# Design review: a minibinder for archaeal ribosomal protein uS9

The target is uS9, a protein of the small ribosomal subunit, here from Archaea. Its binding site is mostly helical, mixing nonpolar and charged side chains, with some contributions from loops.

Target sequence: MSEMKIVVTSGKRKTATARAVIKPGKGRVRINSVPVEIHQPELARMKIMEPLIIAKELAEKVDIEVKTWGGGFMAQAEAARTAIARALLEFSGDEELRKAFLEYDRTLLVNDVRRKLPKIQGGRGARARRQTSYR

Starting 75-residue binder: QSSSDRRLIRFLRRMLYAALYRGRESGYAEEAYAHAKRLIEFIERYSKFSEEAKRLLRRMLREMDEYWEEYKREQ

Computed backbone of the complex, before any changes:
Amino acid sequence: MSEMKIVVTSGKRKTATARAVIKPGKGRVRINSVPVEIHQPELARMKIMEPLIIAKELAEKVDIEVKTWGGGFMAQAEAARTAIARALLEFSGDEELRKAFLEYDRTLLVNDVRRKLPKIQGGRGARARRQTSYR
Amino acid sequence: QSSSDRRLIRFLRRMLYAALYRGRESGYAEEAYAHAKRLIEFIERYSKFSEEAKRLLRRMLREMDEYWEEYKREQ
Repeated sequence: MSEMKIVVTSGKRKTATARAVIKPGKGRVRINSVPVEIHQPELARMKIMEPLIIAKELAEKVDIEVKTWGGGFMAQAEAARTAIARALLEFSGDEELRKAFLEYDRTLLVNDVRRKLPKIQGGRGARARRQTSYR
Repeated sequence: QSSSDRRLIRFLRRMLYAALYRGRESGYAEEAYAHAKRLIEFIERYSKFSEEAKRLLRRMLREMDEYWEEYKREQ
């Protein structure tokens, strides 16, 4: 039984969340058990494929499983694209790939911080006041 | 290598064209076109694609621009 590098990352967009698991493989990518190549709708698929296309050489050598939940289909696609981009970077450690992702679209690596949270500081109760949003 | 590049470009073309075509029916064609154009233009500058592959990407971009121009004329 061989040792295997496995990396787990996450991504968020609005109320949508994605978790990606990446390991050595043959370029198989699945979103909620569905191969990305047939993921619908087409615009969502295009967004999810962005990091895979940019990192094509690495993408062909790994398998990625993504689970998404919450939000709508486009928010899930954006969460998934971020989780995948982070997974590719953490798996490879390739700093040139990181630069490429940031040059293409910063939201590939940084969660979009536009959440539907109240703007008031503190909100109701002490625990709500310590809640933070992040990008 | 060169055959891997050709397969990826063929897949890209099918995916981007389908997104653009379906976007016409569901009202997001402009967003699909903008995303496709940005991605292709970035890949051409950055990618380790061969020079042959870059020529195919440029051809694909021109075909998409022509398709988009025809779409705008029909409105």

The binder faces this site with two helices. Each round is compared with the reference, the best design up to that point, and every replacement is in the binder. All structures and outcomes are computed, not measured, so read each effect on binding as a prediction.

## 1. E31D

Following E31D, the predicted complex is about equally stable. Glu31, on helix 2, packs against target Leu43 and forms a salt bridge with Lys47, while the shorter aspartate makes no lasting contact. Those interactions appear dispensable here, and the starting design remains the reference.

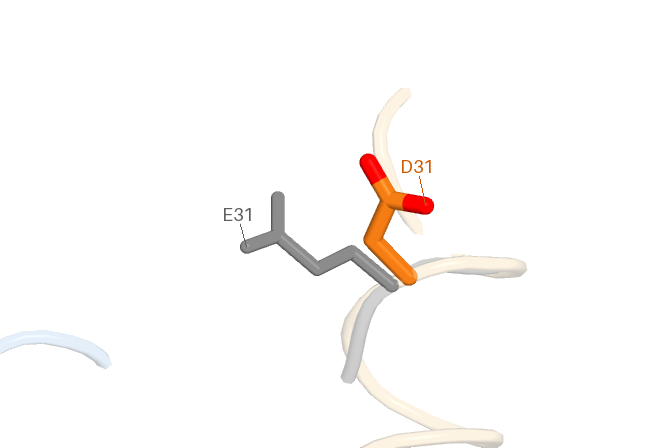
E31D with the old binder overlaid on the new pose and no target residue near enough to draw; close-ups show old side chains gray, new ones orange and target residues blue. Throughout, dashed lines are the polar contacts of just the one model drawn; the text follows the consensus of the predictions, so the two can differ.

## 2. L16P and F49L

Predicted affinity following L16P and F49L turns out lower. Leu16 in helix 1 rests on target Met46, and the binder's loop residue Phe49 on target Lys56. The variant has no reliable pose. Proline may disrupt the helix, but the two effects cannot be separated. Neither is kept.

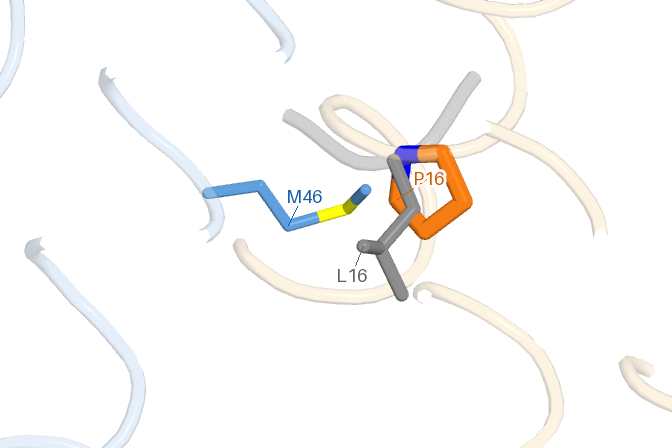
L16P beside target Met46.

## 3. D5E and F42Y

With D5E and F42Y, affinity will probably fall sharply. In the reference, Asp5 on helix 1 pairs with target Lys56, while Phe42 on helix 2 lies against target Ile54, Ala100, Glu103 and Tyr104. Both replacements are chemically modest, yet the variant cannot be placed with confidence, leaving the loss unexplained. Both are dropped.

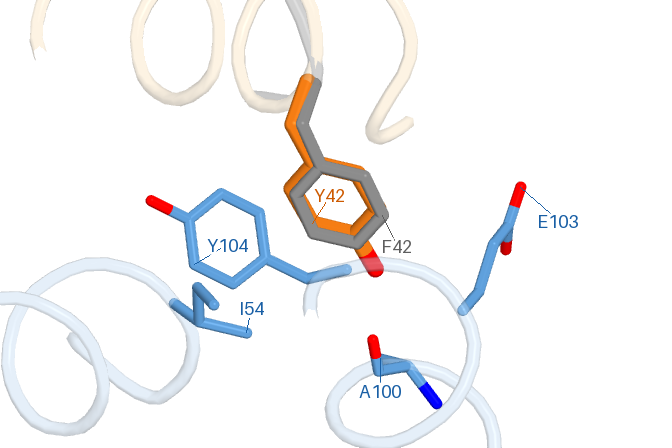
F42Y among target Ile54, Ala100, Glu103 and Tyr104.

## 4. L39Y and Y46F

As for L39Y and Y46F, both in helix 2, the binder is predicted to bind far worse. Leu39 normally touches target Tyr104, and Tyr46 covers target Ile54 and Ala100. No dependable pose emerges. A tyrosine may be too bulky at 39, though the hydroxyl lost at 46 could also matter. The reference stands.

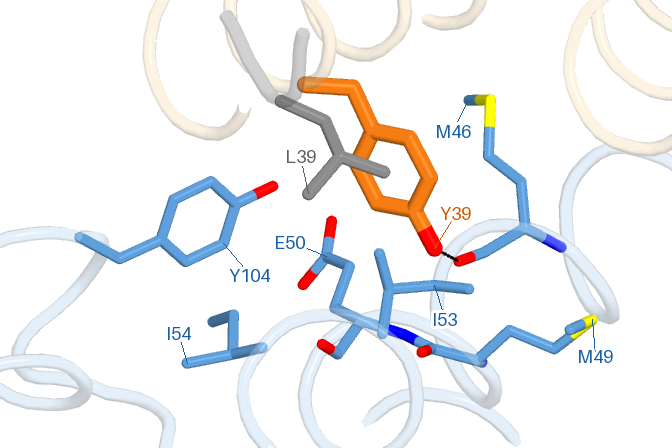
L39Y with target Met46, Met49, Glu50, Ile53, Ile54 and Tyr104.

## 5. H35T

Following H35T, the modeled complex is more stable. His35 in helix 2 hydrogen-bonds to target Lys47 and Glu50 and leans on Lys47. Threonine gives up those bonds in this model but packs against both Met46 and Lys47, while binder Ala18 gains contact with target Glu42. The smaller side chain plausibly allows a closer fit, despite binder Arg38 now approaching the like-charged Lys47. This becomes the reference.

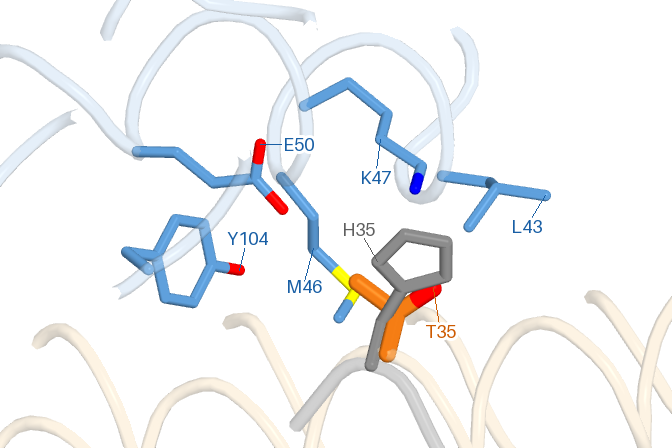
H35T with target Leu43, Met46, Lys47, Glu50 and Tyr104.

## 6. L39H, R45I and Y46F

Computed affinity following L39H, R45I and Y46F is much lower. These helix 2 replacements put a polar ring where Leu39 meets target Tyr104, remove the charge Arg45 offers target Glu103, and strip the hydroxyl from Tyr46. The pose is uncertain, and none is kept. As in round 4, Leu39 and Tyr46 change together, so neither can be blamed alone.

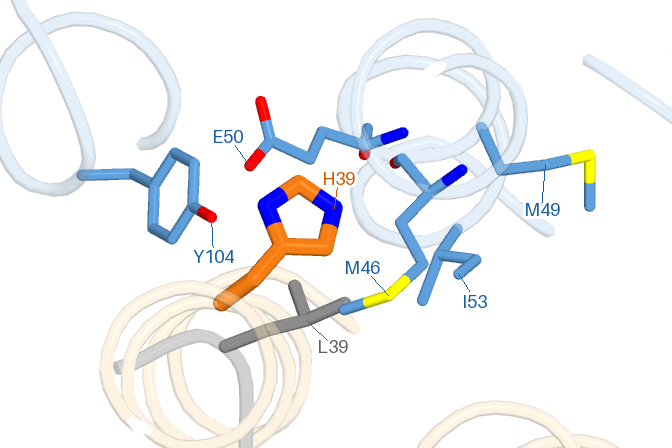
L39H overlaid on the earlier pose, with target Met46, Met49, Glu50, Ile53 and Tyr104.

## 7. R22E and Y46H

With R22E and Y46H, affinity will probably increase. Arg22 in helix 1 forms a salt bridge with target Glu42. Its successor packs on Pro41 and Glu42 and hydrogen-bonds to the backbone of Glu42 and Leu43. A carboxylate suits exposed backbone amides near a helix's start, which may explain why charge reversal is tolerated.

Binder His46 only grazes target Ala100, and binder Arg38 gains a bond to the target's Tyr104 backbone. Helix 1 loses contacts with target Glu37, Arg45 and Lys56. Both replacements carry forward, their separate contributions unknown.

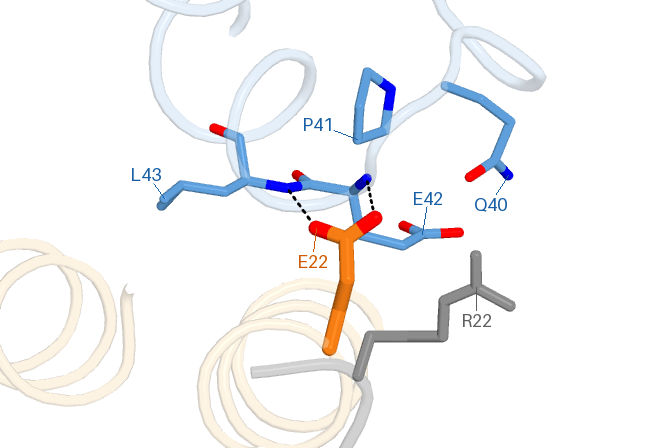
R22E with target Gln40, Pro41, Glu42 and Leu43.

## 8. R14E, I43V and S47F

As for R14E, I43V and S47F, the binder is expected to bind better. Position 14 in helix 1 makes no stable contact either way, and valine at 43 in helix 2 loosens the packing on target Ile53. In the loop, Phe47 reaches target Ile54, which serine did not, and binder Arg38 gains a salt bridge with target Asp105. The added nonpolar contact may help, but it is not isolated. All three enter the reference.

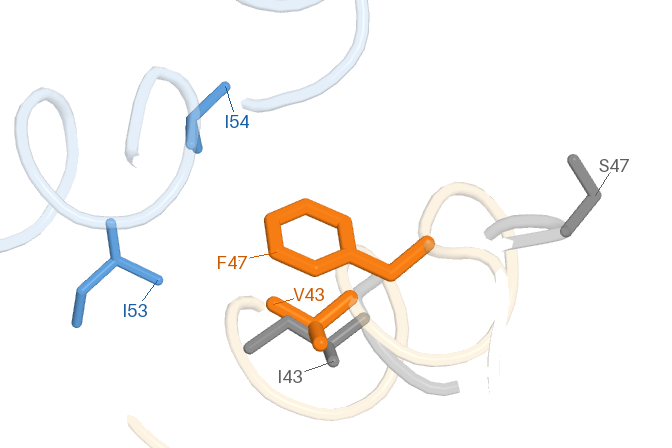
S47F and I43V near target Ile53 and Ile54, with the old binder overlaid on the new pose.

## 9. F42Y

Following F42Y alone, the predicted complex is about as stable as the reference. Tyrosine retains target Ile54 and Tyr104 but loses Ala100 and Glu103, and binder Leu12, Ala19 and Phe47 each lose a contact. The hydroxyl is tolerated here, suggesting that round 3's loss involved D5E or the earlier background. Phe42 stays.

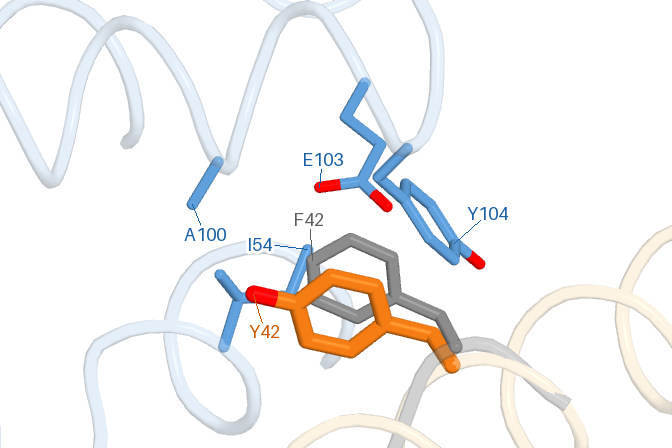
F42Y with target Ile54, Ala100, Glu103 and Tyr104.

## 10. T35W

Predicted affinity following T35W turns out far lower. In the reference, Thr35 fits against target Met46 and Lys47 and now hydrogen-bonds to Lys47. Tryptophan yields no trustworthy pose, probably because its double ring needs more room than this spot offers. Threonine is retained.

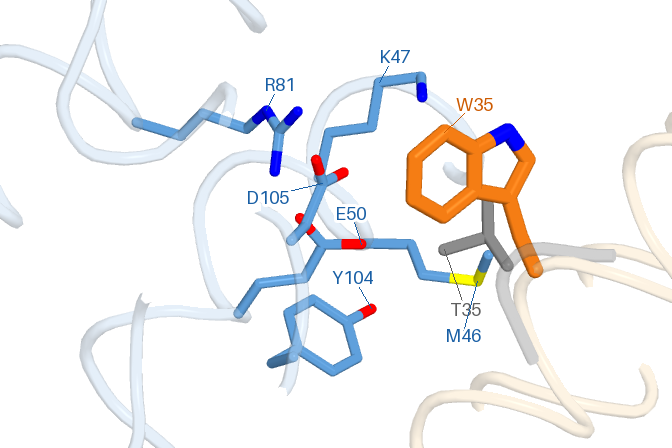
T35W with target Met46, Lys47, Glu50, Arg81, Tyr104 and Asp105.

## 11. F42A

With F42A, affinity will probably decrease. Alanine keeps only target Tyr104 among the ring's partners. Binder His46 loses a hydrogen bond to target Glu103, and Phe47 leaves target Ile54. New packing by binder Leu39 and His46 evidently does not compensate. Together with round 9, this suggests that the ring matters, and Phe42 stays.

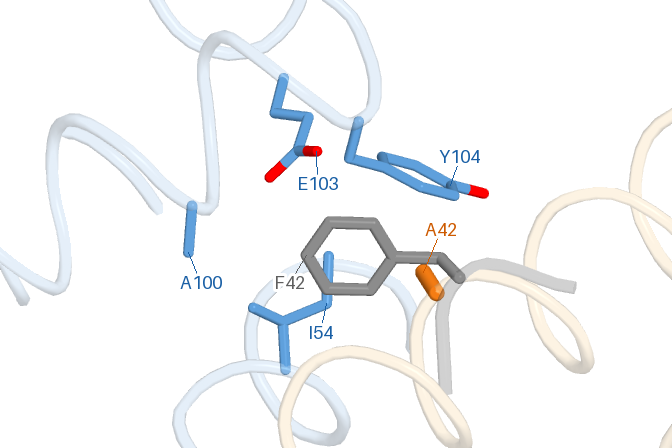
F42A facing target Ile54, Ala100, Glu103 and Tyr104.

## 12. A32K

As for A32K, the binder ends up binding worse in the prediction. Ala32 in helix 2 just brushes target Leu43 and Met46. Lysine packs on both and forms a salt bridge with target Glu42, but binder Leu12 and Met15 lose Ile53, and Met15 also loses Met49. Binder Glu22 sits close to the like-charged Glu42. The long side chain may push helix 1 out of place, and it is discarded.

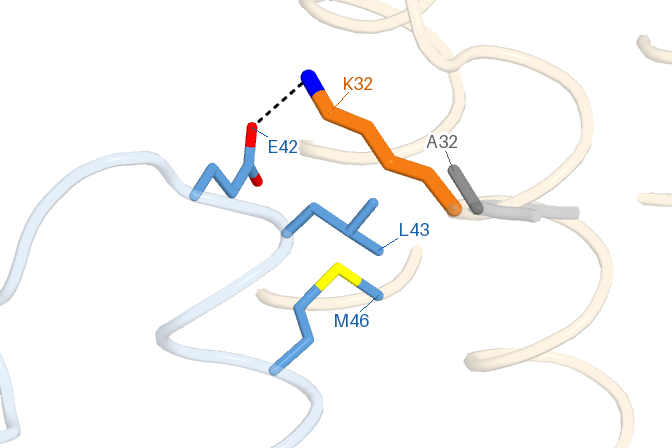
A32K with target Glu42, Leu43 and Met46.

## 13. A19V and E31M

Following A19V and E31M, the modeled complex is less stable. Valine in helix 1 adds target Leu43 to alanine's contacts with Glu42 and Met46. Methionine at 31 also touches Leu43 and removes a negative charge near target Glu78. These apparent gains do not explain the result, although valine's weaker preference for helices might contribute. Neither is kept.

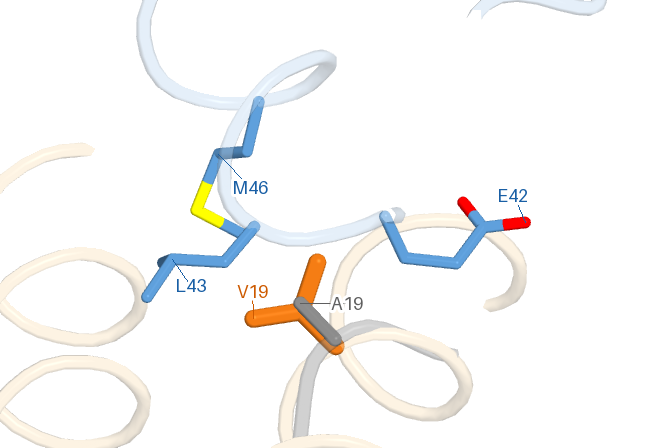
A19V near target Glu42, Leu43 and Met46, with the old binder overlaid on the new pose.

## 14. L12F and T35D

Computed affinity following L12F and T35D is much lower. The reference sets Leu12 of helix 1 against target Ile53, and Thr35 against target Met46 and Lys47. The variant has no credible pose. Phenylalanine might crowd Ile53, or aspartate might be repelled by target Glu50. The reference is unchanged.

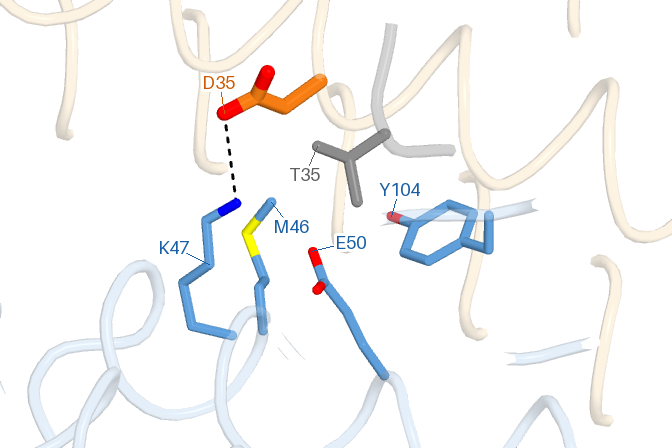
T35D with target Met46, Lys47, Glu50 and Tyr104.

## 15. M15I

With M15I, affinity will probably drop. Met15 in helix 1 spans target Met46, Met49 and Ile53, whereas isoleucine barely reaches Arg45 and Ile53. Branching next to the backbone seems to give the wrong shape for this nonpolar patch, and the replacement is set aside.

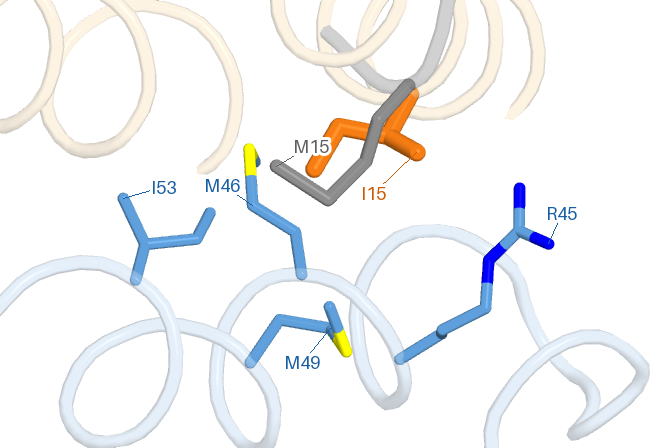
M15I with target Arg45, Met46, Met49 and Ile53.

## 16. M15L and Y21R

As for M15L and Y21R, the binder is predicted to bind better. Leucine keeps target Met46 and Met49 and trades Ile53 for Arg45. It branches farther out than isoleucine, which may preserve the reach needed. Position 21, also in helix 1, has no persistent contact before or after, and binder Ala19 loses target Glu42. The pair carries forward and shares the credit.

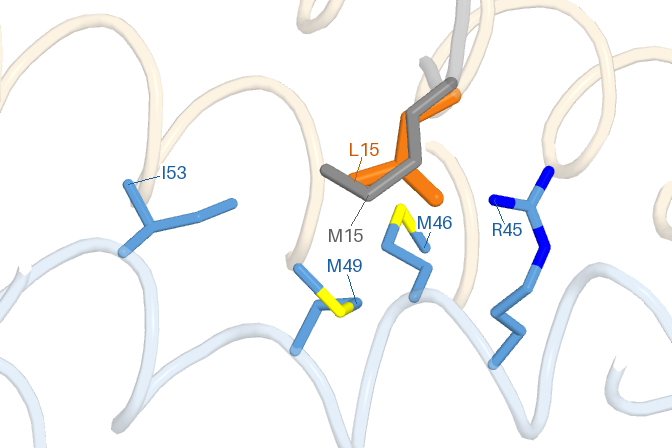
M15L with target Arg45, Met46, Met49 and Ile53.

## 17. E31S, T35R and F47N

Following E31S, T35R and F47N, the predicted complex is far less stable. Ser31 and Asn47 make no lasting contact, though Phe47 was by now only skimming the target. Arg35 keeps target Met46 but loses threonine's hydrogen bond and brings positive charge near target Lys47 and Arg81. The pose shifts, pulling binder Tyr28 off target Phe73 and Met74, and Leu39 off target Ile53. Arginine's bulk and charge are plausible causes. All three are dropped.

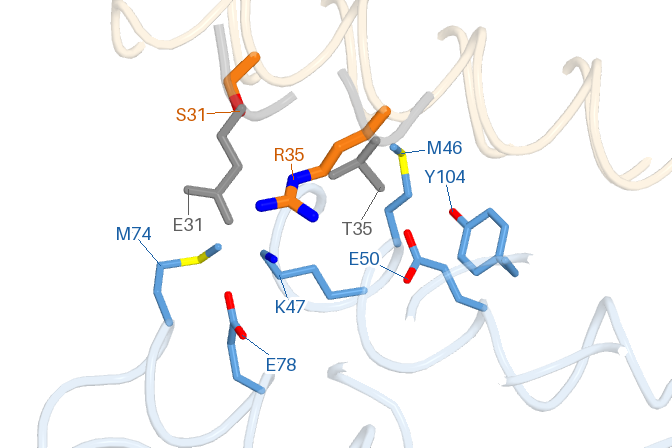
T35R and E31S with target Met46, Lys47, Glu50, Met74, Glu78 and Tyr104.

## 18. A19M and L39E

Predicted affinity following A19M and L39E turns out much lower. In the reference, Ala19 nestles against target Leu43 and Met46, and Leu39 against target Ile53 and Tyr104. No clear pose survives. Methionine may overfill the first spot, while glutamate would put charge on a nonpolar patch near target Glu50. Neither is adopted.

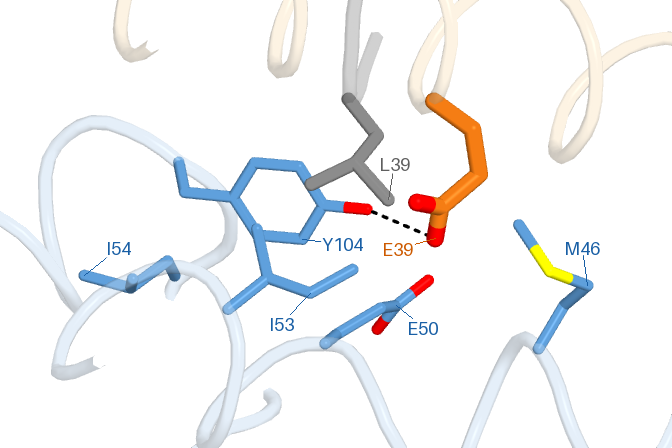
L39E with target Met46, Glu50, Ile53, Ile54 and Tyr104.

## 19. I40T

With I40T, affinity will probably increase. Neither side chain at this helix 2 position holds a contact with the target. Binder Glu31 regains its salt bridge to target Lys47, but round 1 found that bridge dispensable, so the contacts do not clearly explain the gain. The replacement is kept.

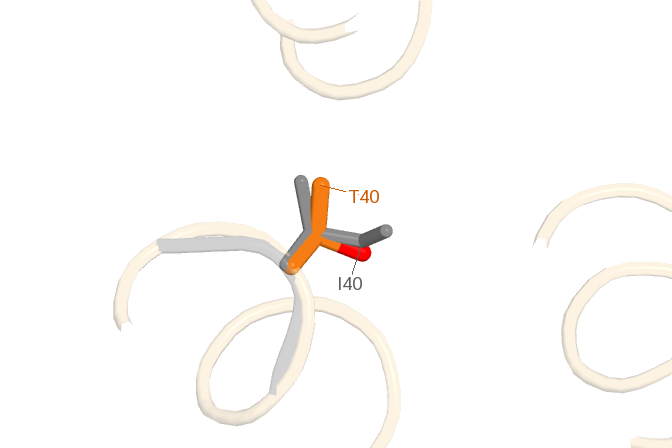
I40T, with no target residue near enough to draw.

## What the target wants

The best design comes from round 19 and carries R14E, M15L, Y21R, R22E, H35T, I40T, I43V, Y46H and S47F. Its interface is confidently modeled, and it is predicted to bind far better than the starting design.

Final sequence: QSSSDRRLIRFLRELLYAALREGRESGYAEEAYATAKRLTEFVERHFKFSEEAKRLLRRMLREMDEYWEEYKREQ

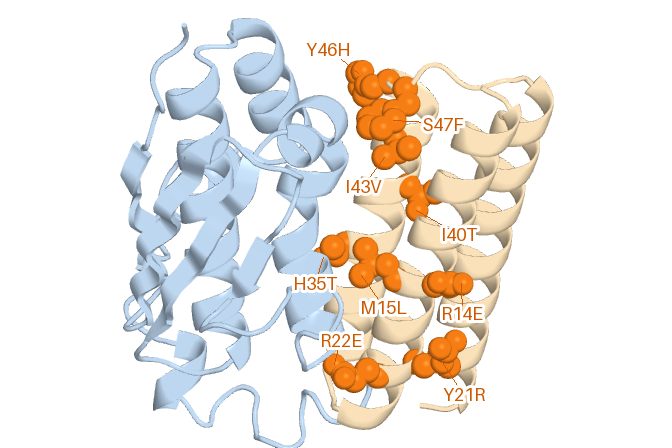
The final complex, with the target pale blue, the binder pale orange and side chains that differ from the start as orange spheres.

The predictions favor a nonpolar face on helix 1, with binder Phe11, Leu12, Leu15 and Leu16 covering target Met46, Met49 and Ile53. Leucine or methionine suits position 15 better than isoleucine. On helix 2, they favor a compact threonine at 35 against target Met46 and Lys47, and an aromatic ring at 42 against target Ile54 and Tyr104. Leu39 is best left in place, although it was only ever changed alongside other residues.

Around this core, the favored design sets Tyr28 against target Leu43, Phe73 and Met74. Its Glu22 and Arg38 bond to the target backbone, and His46 to target Glu103.

The predictions argue against tryptophan at binder position 35, alanine at 42 and lysine at 32. Less certainly, since these came in combinations, they disfavor charge at 35 or 39, larger side chains at 12 or 19, and proline within helix 1. An extra salt bridge appears not to be worth disturbing the nonpolar packing.